# Reading a Binding Surface: A Minibinder on CD209 Antigen-like Protein A

The binder in this walk-through covers a patch of its target that combines a stretch of helix, parts of neighbouring strands and the loops beside them. The target is CD209 antigen-like protein A, also described as a dendritic cell-specific ICAM-3-grabbing non-integrin, and the chain shown may be one domain of it.

Target sequence: MAGKLCPEGWKRFGCSCYFKSTKQKSWYESKKDCENRGSDLVIINSKEEQKIVSELSKNGVSWIGLWTKQPDSGETNQWKWVDGSTLTQDFWATGEPQYSGYSSAAYCDQHGRWRREYLYNSKNWICEKKISCFL

The helical part of the patch offers W27, Y28, E29, K31, K32 and E35. Strands contribute W67, E117 and Y118, while loops supply S26, K69, Q70, Y102, S103, L119, Y120, N121 and S122. The surface is therefore rich in aromatic rings, with charged groups of both signs among them.

The binder is a minibinder of 84 residues, and the positions discussed here lie on its first two helices. The starting design has no reliably modelled placement on the target, so its contacts cannot be described.

Starting binder sequence: PPSPRVRRLRAQLPRRADRAMDRIMRLEERAERRGGGLAEALAALIARLARVMQKAKKADEPTEAQLLRFIRALERIVRELRKL

This is the structural model for those sequences.
């Protein structure tokens, strides 16, 4: 079925294509790069998808599409995916996410666990693009 | 050991950067609707913000003078964002 090809240089898994950057950018710059490629930062909804992202992150810790705004006083961070959906299953490292009082995003570390970091720090990133599985 | 003033100045950097990024993200929503020069101006400011914070992160035991320069750079970015 020839209609299931990913763009050149992207890795296919299921009905999605994944791009791992070779450069490092802030979370927002990484998000804009994914958007310019017709995609967005990766959203992880399953253990299987987490395994793919973990493998891609071994050669450079990578921003994922999970972030939170600075919480109001006395509140905890409310983490959401870039498509607005709520966090259901997570893969946080022990002790994460630490409270920062600032807007933050998640990245996948070299061991496949999520960690919180400030939006302006530079990291590799992973984009995800859905493809048609039946064309 | 860093003085209390150096510690206070260093603590300001992430807070100021976060405020700038929050405003950038709100303006970016408007830029996608309008297009034109706003998107380009925001991209330049994002790159400047990232560069300031990367330099601040790399600075080992920064002096008060270095910290004030980083703070002023962030303030200039916020001032530019206010004009947009």
């Amino acid at each position: 079925m020839a209609g299931k090809l990913c763009p050149e240089g992207w890795k296919r898994f299921g009905c999605s294509c994944y791009f791992k950057s070779t450069k490092q950018k802030s979370w927002y710059e990484s998000k804009k790069d994914c958007e310019n490629r017709g995609s967005d930062l990766v959203i992880i909804n399953s253990k299987e998808e987490q395994k793919i992202v973990s493998e891609l992150s071994k050669n450079g810790v990578s921003w994922i599409g999970l972030w939170t705004k600075q919480p109001d006083s006395g509140e905890t961070n409310q983490w959401k995916w870039v498509d607005g959906s709520t966090l259901t299953q997570d893969f946080w490292a022990t002790g994460e996410p630490q409270y920062s009082g600032y807007s933050s995003a998640a990245y996948c570390d070299q061991h496949g666990r999520w960690r919180r970091e400030y939006l302006y720090n530079s990291k590799n990133w992973i984009c995800e693009k859905k493809i048609s599985c039946f064309l | 050991p860093p003085s209390p003033r150096v510690r206070r100045l260093r603590a300001q950097l992430p807070r100021r950067a976060d405020r700038a990024m929050d405003r950038i993200m709100r303006l970016e929503e408007r830029a996608e609707r309008r297009g034109g020069g706003l998107a380009e101006a925001l991209a330049a400011l994002i790159a400047r913000l990232a560069r300031v914070m990367q330099k601040a992160k790399k600075a080992d035991e920064p002096t008060e003078a270095q910290l004030l320069r980083f703070i002023r750079a962030l303030e200039r970015i916020v001032r530019e964002l206010r004009k947009l």

Every structure and every binding outcome below is a computed prediction; nothing here was measured in a laboratory. Each candidate is compared with the reference, meaning the best design so far, and replaces it only if it is predicted to bind better.

## 1. P14M

This substitution replaces proline with methionine at position 14 of the binder's helix 1. It is predicted to improve binding by a large margin, and the candidate becomes the reference.

M14 lies against the target's Y102 and Y118. No trustworthy earlier placement exists for P14, so old and new contacts cannot be compared. A likely reason for the gain is that methionine is a flexible, hydrophobic side chain that suits aromatic neighbours, whereas proline fits poorly within a helix.

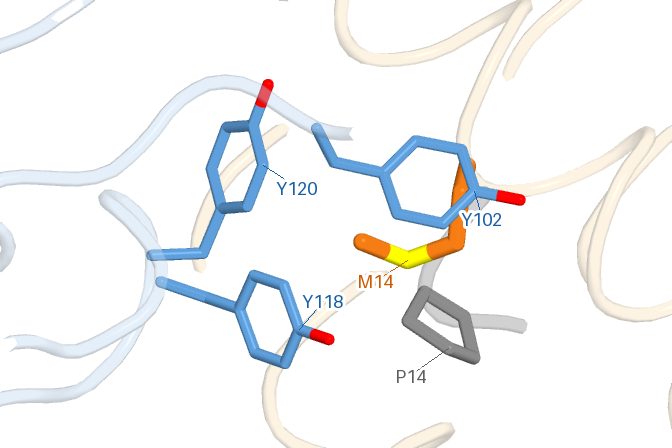
Close-up of P14M with target residues Y102, Y118 and Y120; the old side chain is gray, the new one orange and the target's residues blue. Throughout, dashed lines are the polar contacts of just the one model drawn; some don't hold up in repeat predictions, and the text doesn't count them.

## 2. I46T

Here isoleucine gives way to threonine at position 46, on the binder's helix 2. The candidate is expected to be a much stronger binder and becomes the reference.

I46 rests against the target's Y28 and E29; the smaller, more polar T46 only grazes them. Binder residue I24 also loses its contact with Y28. On the other side of the ledger, the backbone of binder D18 gains a hydrogen bond to Y120. That bond may contribute, but the local contacts do not explain so large a gain.

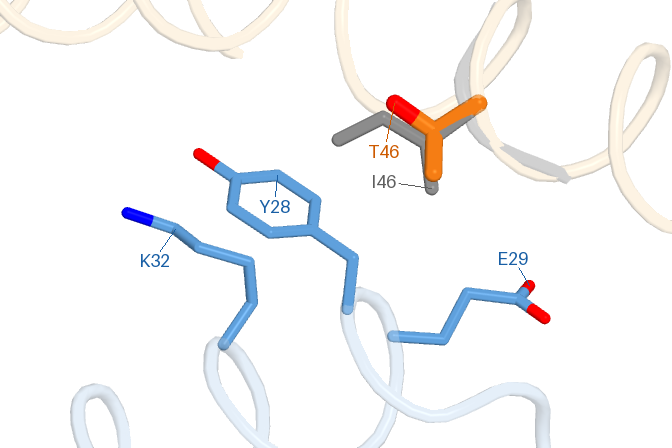
Close-up of I46T with target residues Y28, E29 and K32.

## 3. A11I and D22E

Two substitutions on helix 1 come together: alanine to isoleucine at 11, and aspartate to glutamate at 22. The pair is predicted to impair binding severely, so the reference is unchanged.

Position 11 has only slight contact with the target's Y102 before and after. D22 forms a salt bridge with K69, while E22 merely skims that lysine. Glutamate keeps the negative charge but is longer, so the change in size may upset the pairing. Because the edits are combined, the loss cannot be assigned to either one.

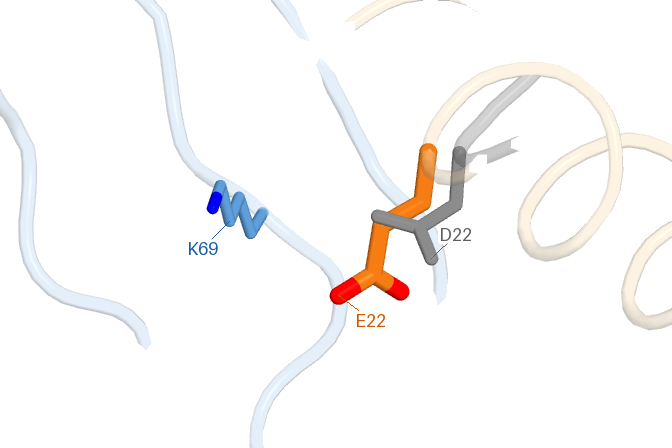
Close-up of D22E with target residue K69.

## 4. D18E

At position 18 of helix 1, aspartate becomes glutamate. This candidate is expected to be a far weaker binder, and the reference stays in place.

In the reference, D18 touches Y102 and S103, hydrogen-bonds to the backbone of S103, and bonds to Y120 through both its side chain and its backbone. E18 instead lies against Y102, Y118 and Y120, without those hydrogen bonds. The whole binder shifts: M14 leaves Y102 and Y118, and the backbone of A17 loses its bond to Y120. New contacts from M21 to L119 and from D22 to Q70 do not rescue the prediction. The extra length of glutamate probably disturbs a closely fitted site.

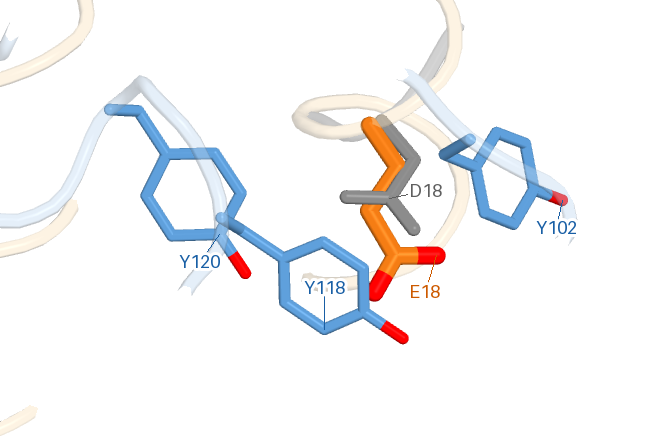
Close-up of D18E with target residues Y102, Y118 and Y120, with the old binder laid onto the new pose.

## 5. M14I and A50Y

This candidate changes methionine to isoleucine at 14 on helix 1 and alanine to tyrosine at 50 on helix 2. Binding is predicted to be much worse, and the reference is retained.

M14 sits against Y102 and Y118, while A50 lightly touches S26, E29 and Y120. With both substitutions, the model no longer places the binder reliably, so no new contacts can be read. Tyrosine is far bulkier than alanine and may crowd the interface, but the M14I change could also be responsible.

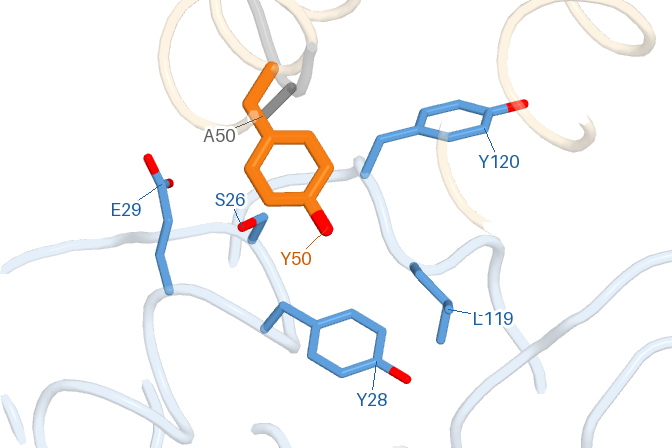
Close-up of A50Y with target residues S26, Y28, E29, L119 and Y120.

## 6. M21L

Methionine is exchanged for leucine at position 21 of helix 1. Predicted binding is essentially unchanged, and the reference is kept.

Both side chains rest against the target's Y28 and Y120. The similar size and hydrophobic character of methionine and leucine plausibly account for the near tie. One contact elsewhere, between binder D18 and Y102, disappears without a noticeable predicted cost.

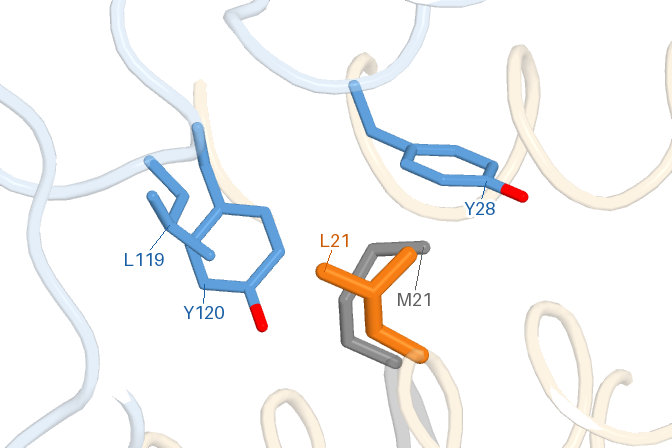
Close-up of M21L with target residues Y28, L119 and Y120.

## 7. E28D and E32K

Two acidic residues on helix 1 change together: glutamate to aspartate at 28, and glutamate to lysine at 32. The candidate is predicted to improve binding plainly, and it becomes the reference.

At position 28, contact with the target's Y28 and the salt bridge to the target's K32 both persist, and D28 adds a hydrogen bond to Y28. At position 32, the old glutamate pairs with the target's K32 but lies near the like-charged E35. The new lysine reverses this, pairing with E35 while sitting near the target's K31 and K32. Binder I24 also regains its contact with Y28. The new pairing with E35 may help, though the two substitutions cannot be separated.

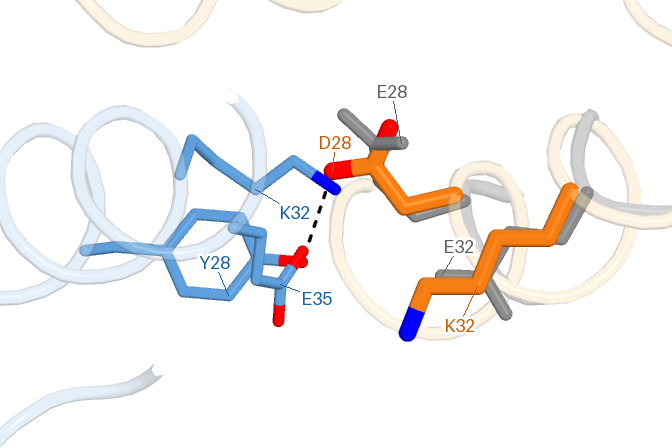
Close-up of E28D and E32K with target residues Y28, K32 and E35.

## 8. A11S and D22V

Serine replaces alanine at 11, and valine replaces aspartate at 22, both on helix 1. This pair is expected to be a far weaker binder, leaving the reference as it was.

S11 touches Y102 as slightly as A11 does. D22's salt bridge with K69 vanishes, and V22 only brushes S103. Nearby, A17 and D18 lose their hydrogen bonds to Y120. Uncharged valine cannot pair with lysine, which probably contributes, although A11S remains a possible factor.

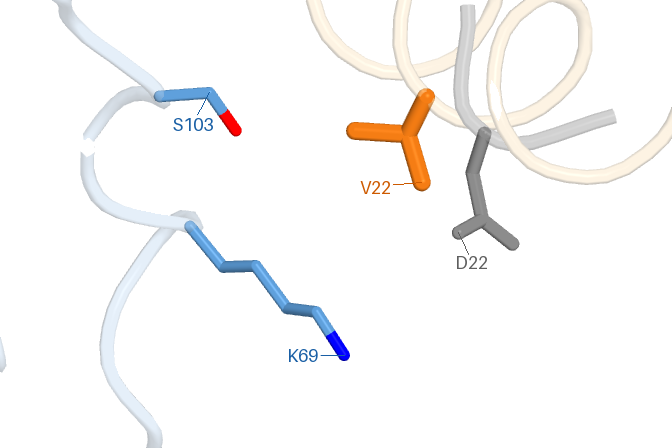
Close-up of D22V with target residues K69 and S103.

## 9. L49M

Leucine becomes methionine at position 49 of helix 2. Binding is predicted to suffer heavily, so the reference carries on.

Both side chains lie against the target's Y120, so the direct contact looks preserved. The differences appear on helix 1: D18 loses its side-chain and backbone bonds to Y120, and D28 now lies near the like-charged E35. The lost bonds may underlie the prediction, but the contacts do not show why this mild substitution would cause them to break.

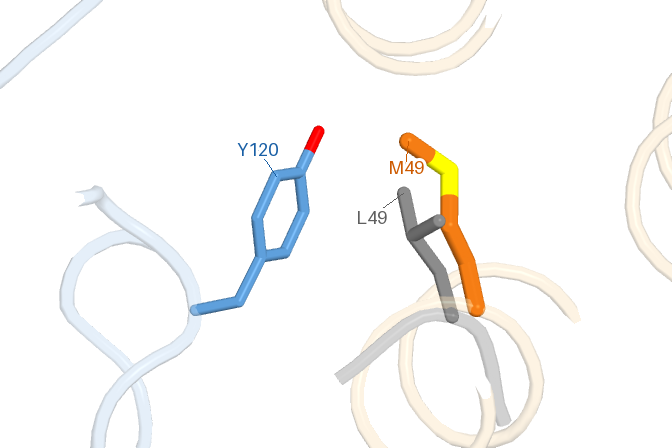
Close-up of L49M with target residue Y120.

## 10. D18H and M21E

On helix 1, histidine replaces aspartate at 18 and glutamate replaces methionine at 21. The combination is predicted to impair binding greatly, and the reference does not change.

H18 rests against Y102, Y118 and Y120 but lacks D18's hydrogen bonds to S103 and Y120. E21 leaves Y28, touches L119 and Y120, and hydrogen-bonds to the backbone of Y120. M14 loses Y102, L49 loses Y120, and A17's backbone bond to Y120 is gone. New contacts to W27, S103 and N121 accompany these losses. Replacing D18's acidic group may be costly, but the share due to M21E is unknown.

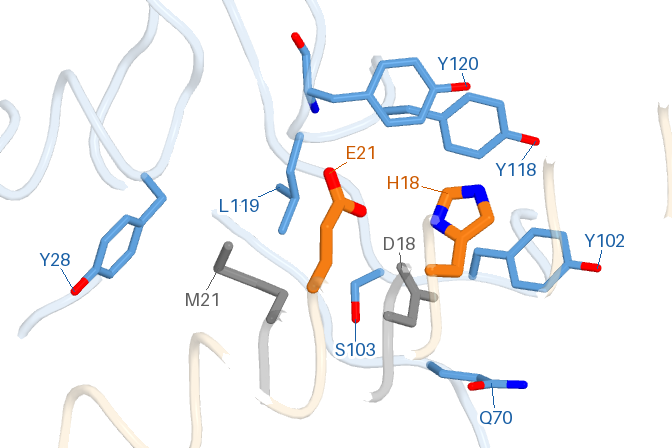
Close-up of D18H and M21E with target residues Y28, Q70, Y102, S103, Y118, L119 and Y120.

## 11. M21I

Position 21 of helix 1 now changes from methionine to isoleucine, alone. The candidate is expected to bind much more weakly, and the reference holds.

M21 spans Y28 and Y120, whereas I21 gives up both and rests against L119. The backbones of A17 and D18 lose their bonds to Y120, and L49 no longer touches that tyrosine. A new salt bridge between binder K57 and E117 does not offset this in the prediction. Since isoleucine is also hydrophobic, its shape, branched close to the backbone, is a more likely problem than its polarity.

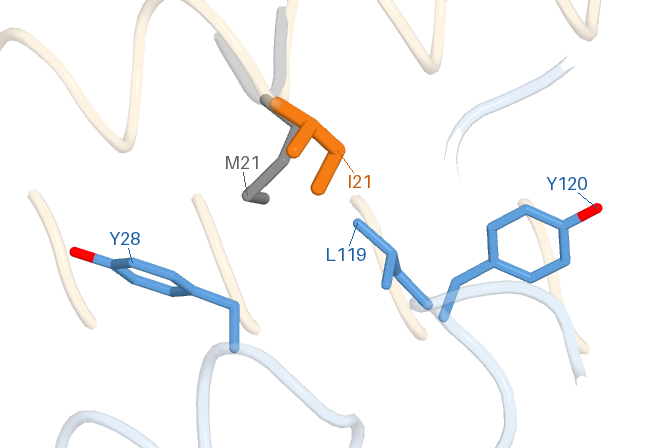
Close-up of M21I with target residues Y28, L119 and Y120.

## 12. A11R and M25L

Arginine replaces alanine at 11, and leucine replaces methionine at 25, both on helix 1. Predicted binding falls sharply, so the reference remains.

R11 grazes Y102 much as A11 does, and L25 keeps M25's contacts with Y28 and W67. The only other recorded change is D28 coming near the like-charged E35. These contacts do not account for the size of the loss, nor do they show which substitution matters more.

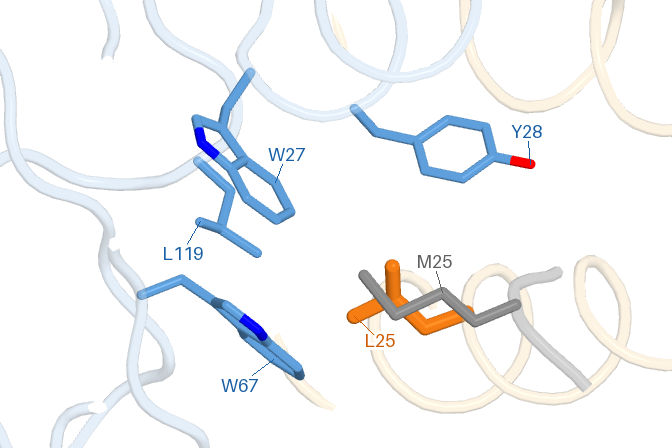
Close-up of M25L with target residues W27, Y28, W67 and L119.

## 13. A17E and D22T

Glutamate takes the place of alanine at 17, and threonine that of aspartate at 22, again on helix 1. The candidate is predicted to be a far weaker binder, and the reference stands.

A17 touches Y120 and bonds to it through its backbone. E17 reaches more of the target, touching Y102, S103 and Y120 and hydrogen-bonding to S103 and Y120. Yet the binder shifts, M14 leaves Y118, and D18 loses Y102 and its bond to the backbone of S103. T22 only skims K69, with no salt bridge. The larger, charged E17 may displace its neighbours, but the loss of D22's charge is an equally open explanation.

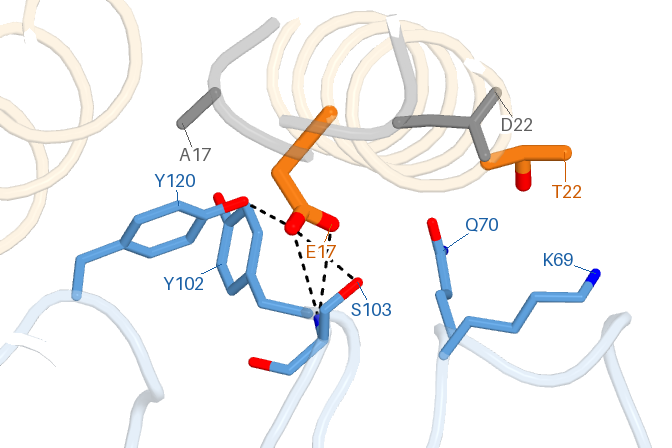
Close-up of A17E and D22T with target residues K69, Q70, Y102, S103 and Y120.

## 14. M53Y

On helix 2, methionine becomes tyrosine at position 53. Binding is expected to be much weaker, and the reference is unaltered.

M53 rests against Y120. Y53 keeps that contact and adds N121, including a hydrogen bond, while binder K57 also bonds to N121. D28 now sits near the like-charged E35. The added contacts point the opposite way from the prediction; tyrosine's rigid bulk may carry a cost that they do not reveal.

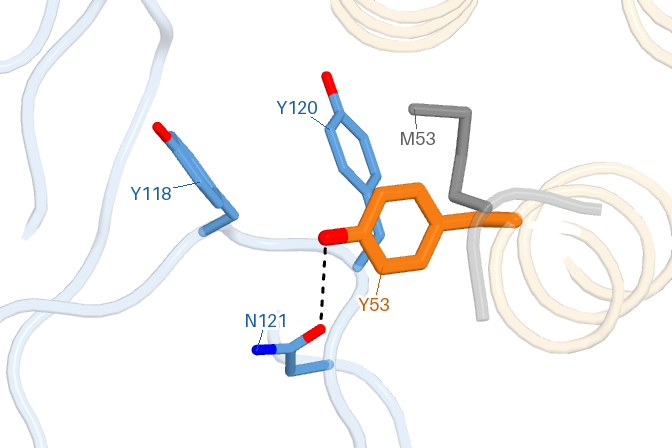
Close-up of M53Y with target residues Y118, Y120 and N121.

## 15. Q54N

Glutamine is shortened to asparagine at position 54 of helix 2. This is predicted to impair binding, plainly but less severely than many other substitutions here, and the reference is kept.

Q54 hydrogen-bonds to both the backbone of Y120 and S122. N54 retains only the bond to S122. Both side chains carry the same amide group, so asparagine's shorter reach is the likely reason.

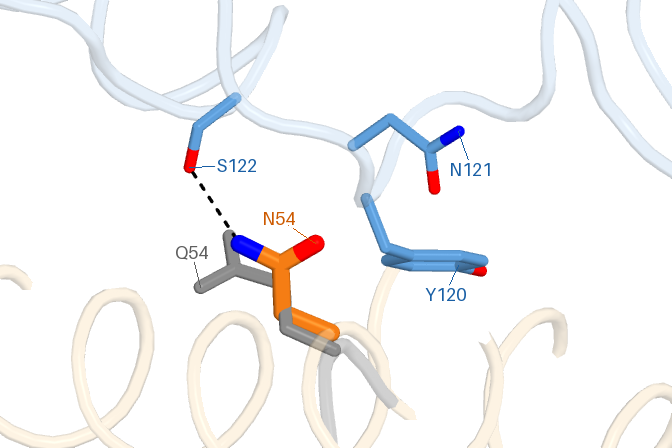
Close-up of Q54N with target residues Y120, N121 and S122.

## 16. A50F

Alanine is replaced by phenylalanine at position 50 of helix 2. The candidate is predicted to bind far less well, so the reference persists.

A50 makes light contact with S26, E29 and Y120. F50 presses more fully against all three and adds Y28, but L49 loses its contact with Y120, and D28 comes near E35. The large ring probably crowds a place that suits a small side chain, making extra contact a poor guide to predicted strength.

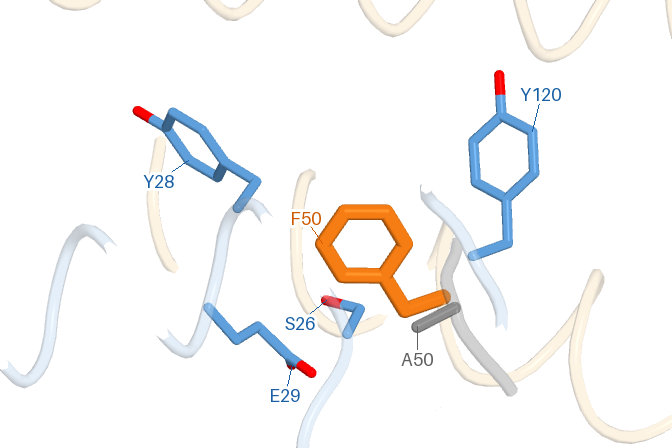
Close-up of A50F with target residues S26, Y28, E29 and Y120.

## 17. R15L and M21Q

Two helix 1 residues change: arginine to leucine at 15, and methionine to glutamine at 21. Predicted binding stays about level, and the reference is not replaced.

R15 lightly touches Q70 and Y102, while L15 settles against Y102. Q21 keeps M21's contacts with Y28 and Y120 despite being more polar. Those retained contacts may explain the near tie, although a gain at one position could be hiding a loss at the other.

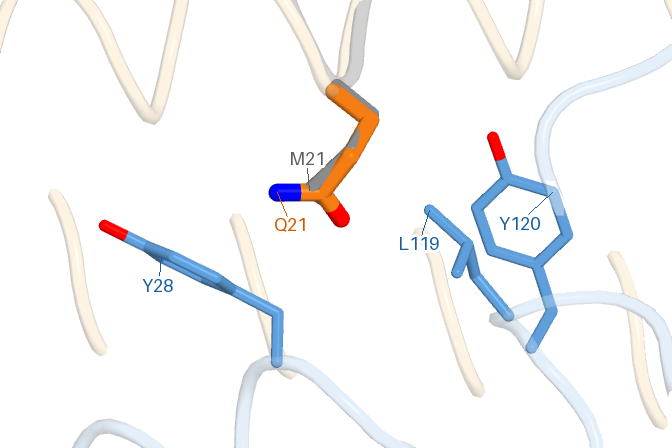
Close-up of M21Q with target residues Y28, L119 and Y120.

## The best design

The overall best is the reference set by candidate 7, carrying P14M, I46T, E28D and E32K. It is predicted to bind far better than the starting design, and its modelled interface is confident.

Final binder sequence: PPSPRVRRLRAQLMRRADRAMDRIMRLDERAKRRGGGLAEALAALTARLARVMQKAKKADEPTEAQLLRFIRALERIVRELRKL

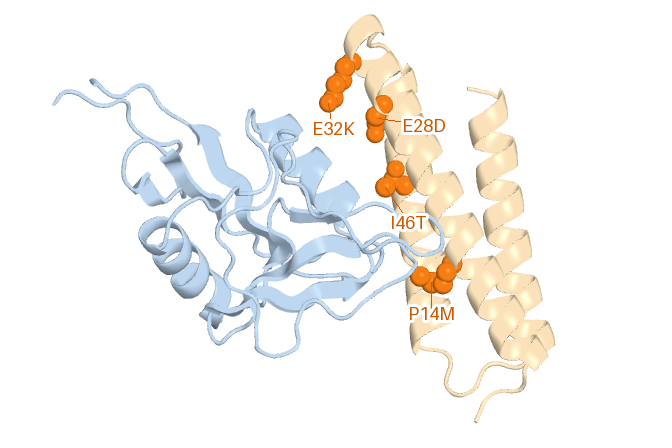
The whole final complex, with the target pale blue, the binder pale orange, and the side chains that differ from the start shown as orange spheres.

## What this target wants from a binder

The predictions favor a binder built around Y120, with hydrophobic support at Y28, Y102 and Y118. Methionine at 14 serves the last two. At 21, methionine, leucine and, alongside R15L, glutamine all keep Y28 and Y120 in reach; isoleucine does not. Leucine at 49 and methionine at 53 are favored against Y120, even though the contacts only partly explain why.

Polar positions look exacting. Aspartate at 18 is favored for its bonds to S103 and Y120, and glutamine at 54 for bonding to both Y120 and S122. Aspartate at 22 pairs with K69, and every replacement tried there is predicted to do worse, though always beside another edit. D28 and K32 on the binder suit the target's K32 and E35 respectively, but their benefit is known only as a pair.

Small residues deserve care too. Alanine at 50 is favored over a large aromatic ring, most clearly in the case of phenylalanine. Alanine at 17 and 11 is also the safer choice, although changes there were tested only in combination. Threonine at 46 is favored over isoleucine for reasons the contacts leave open. Above all, the predictions advise against adding bulk or contacts at the expense of the hydrogen bonds around Y120.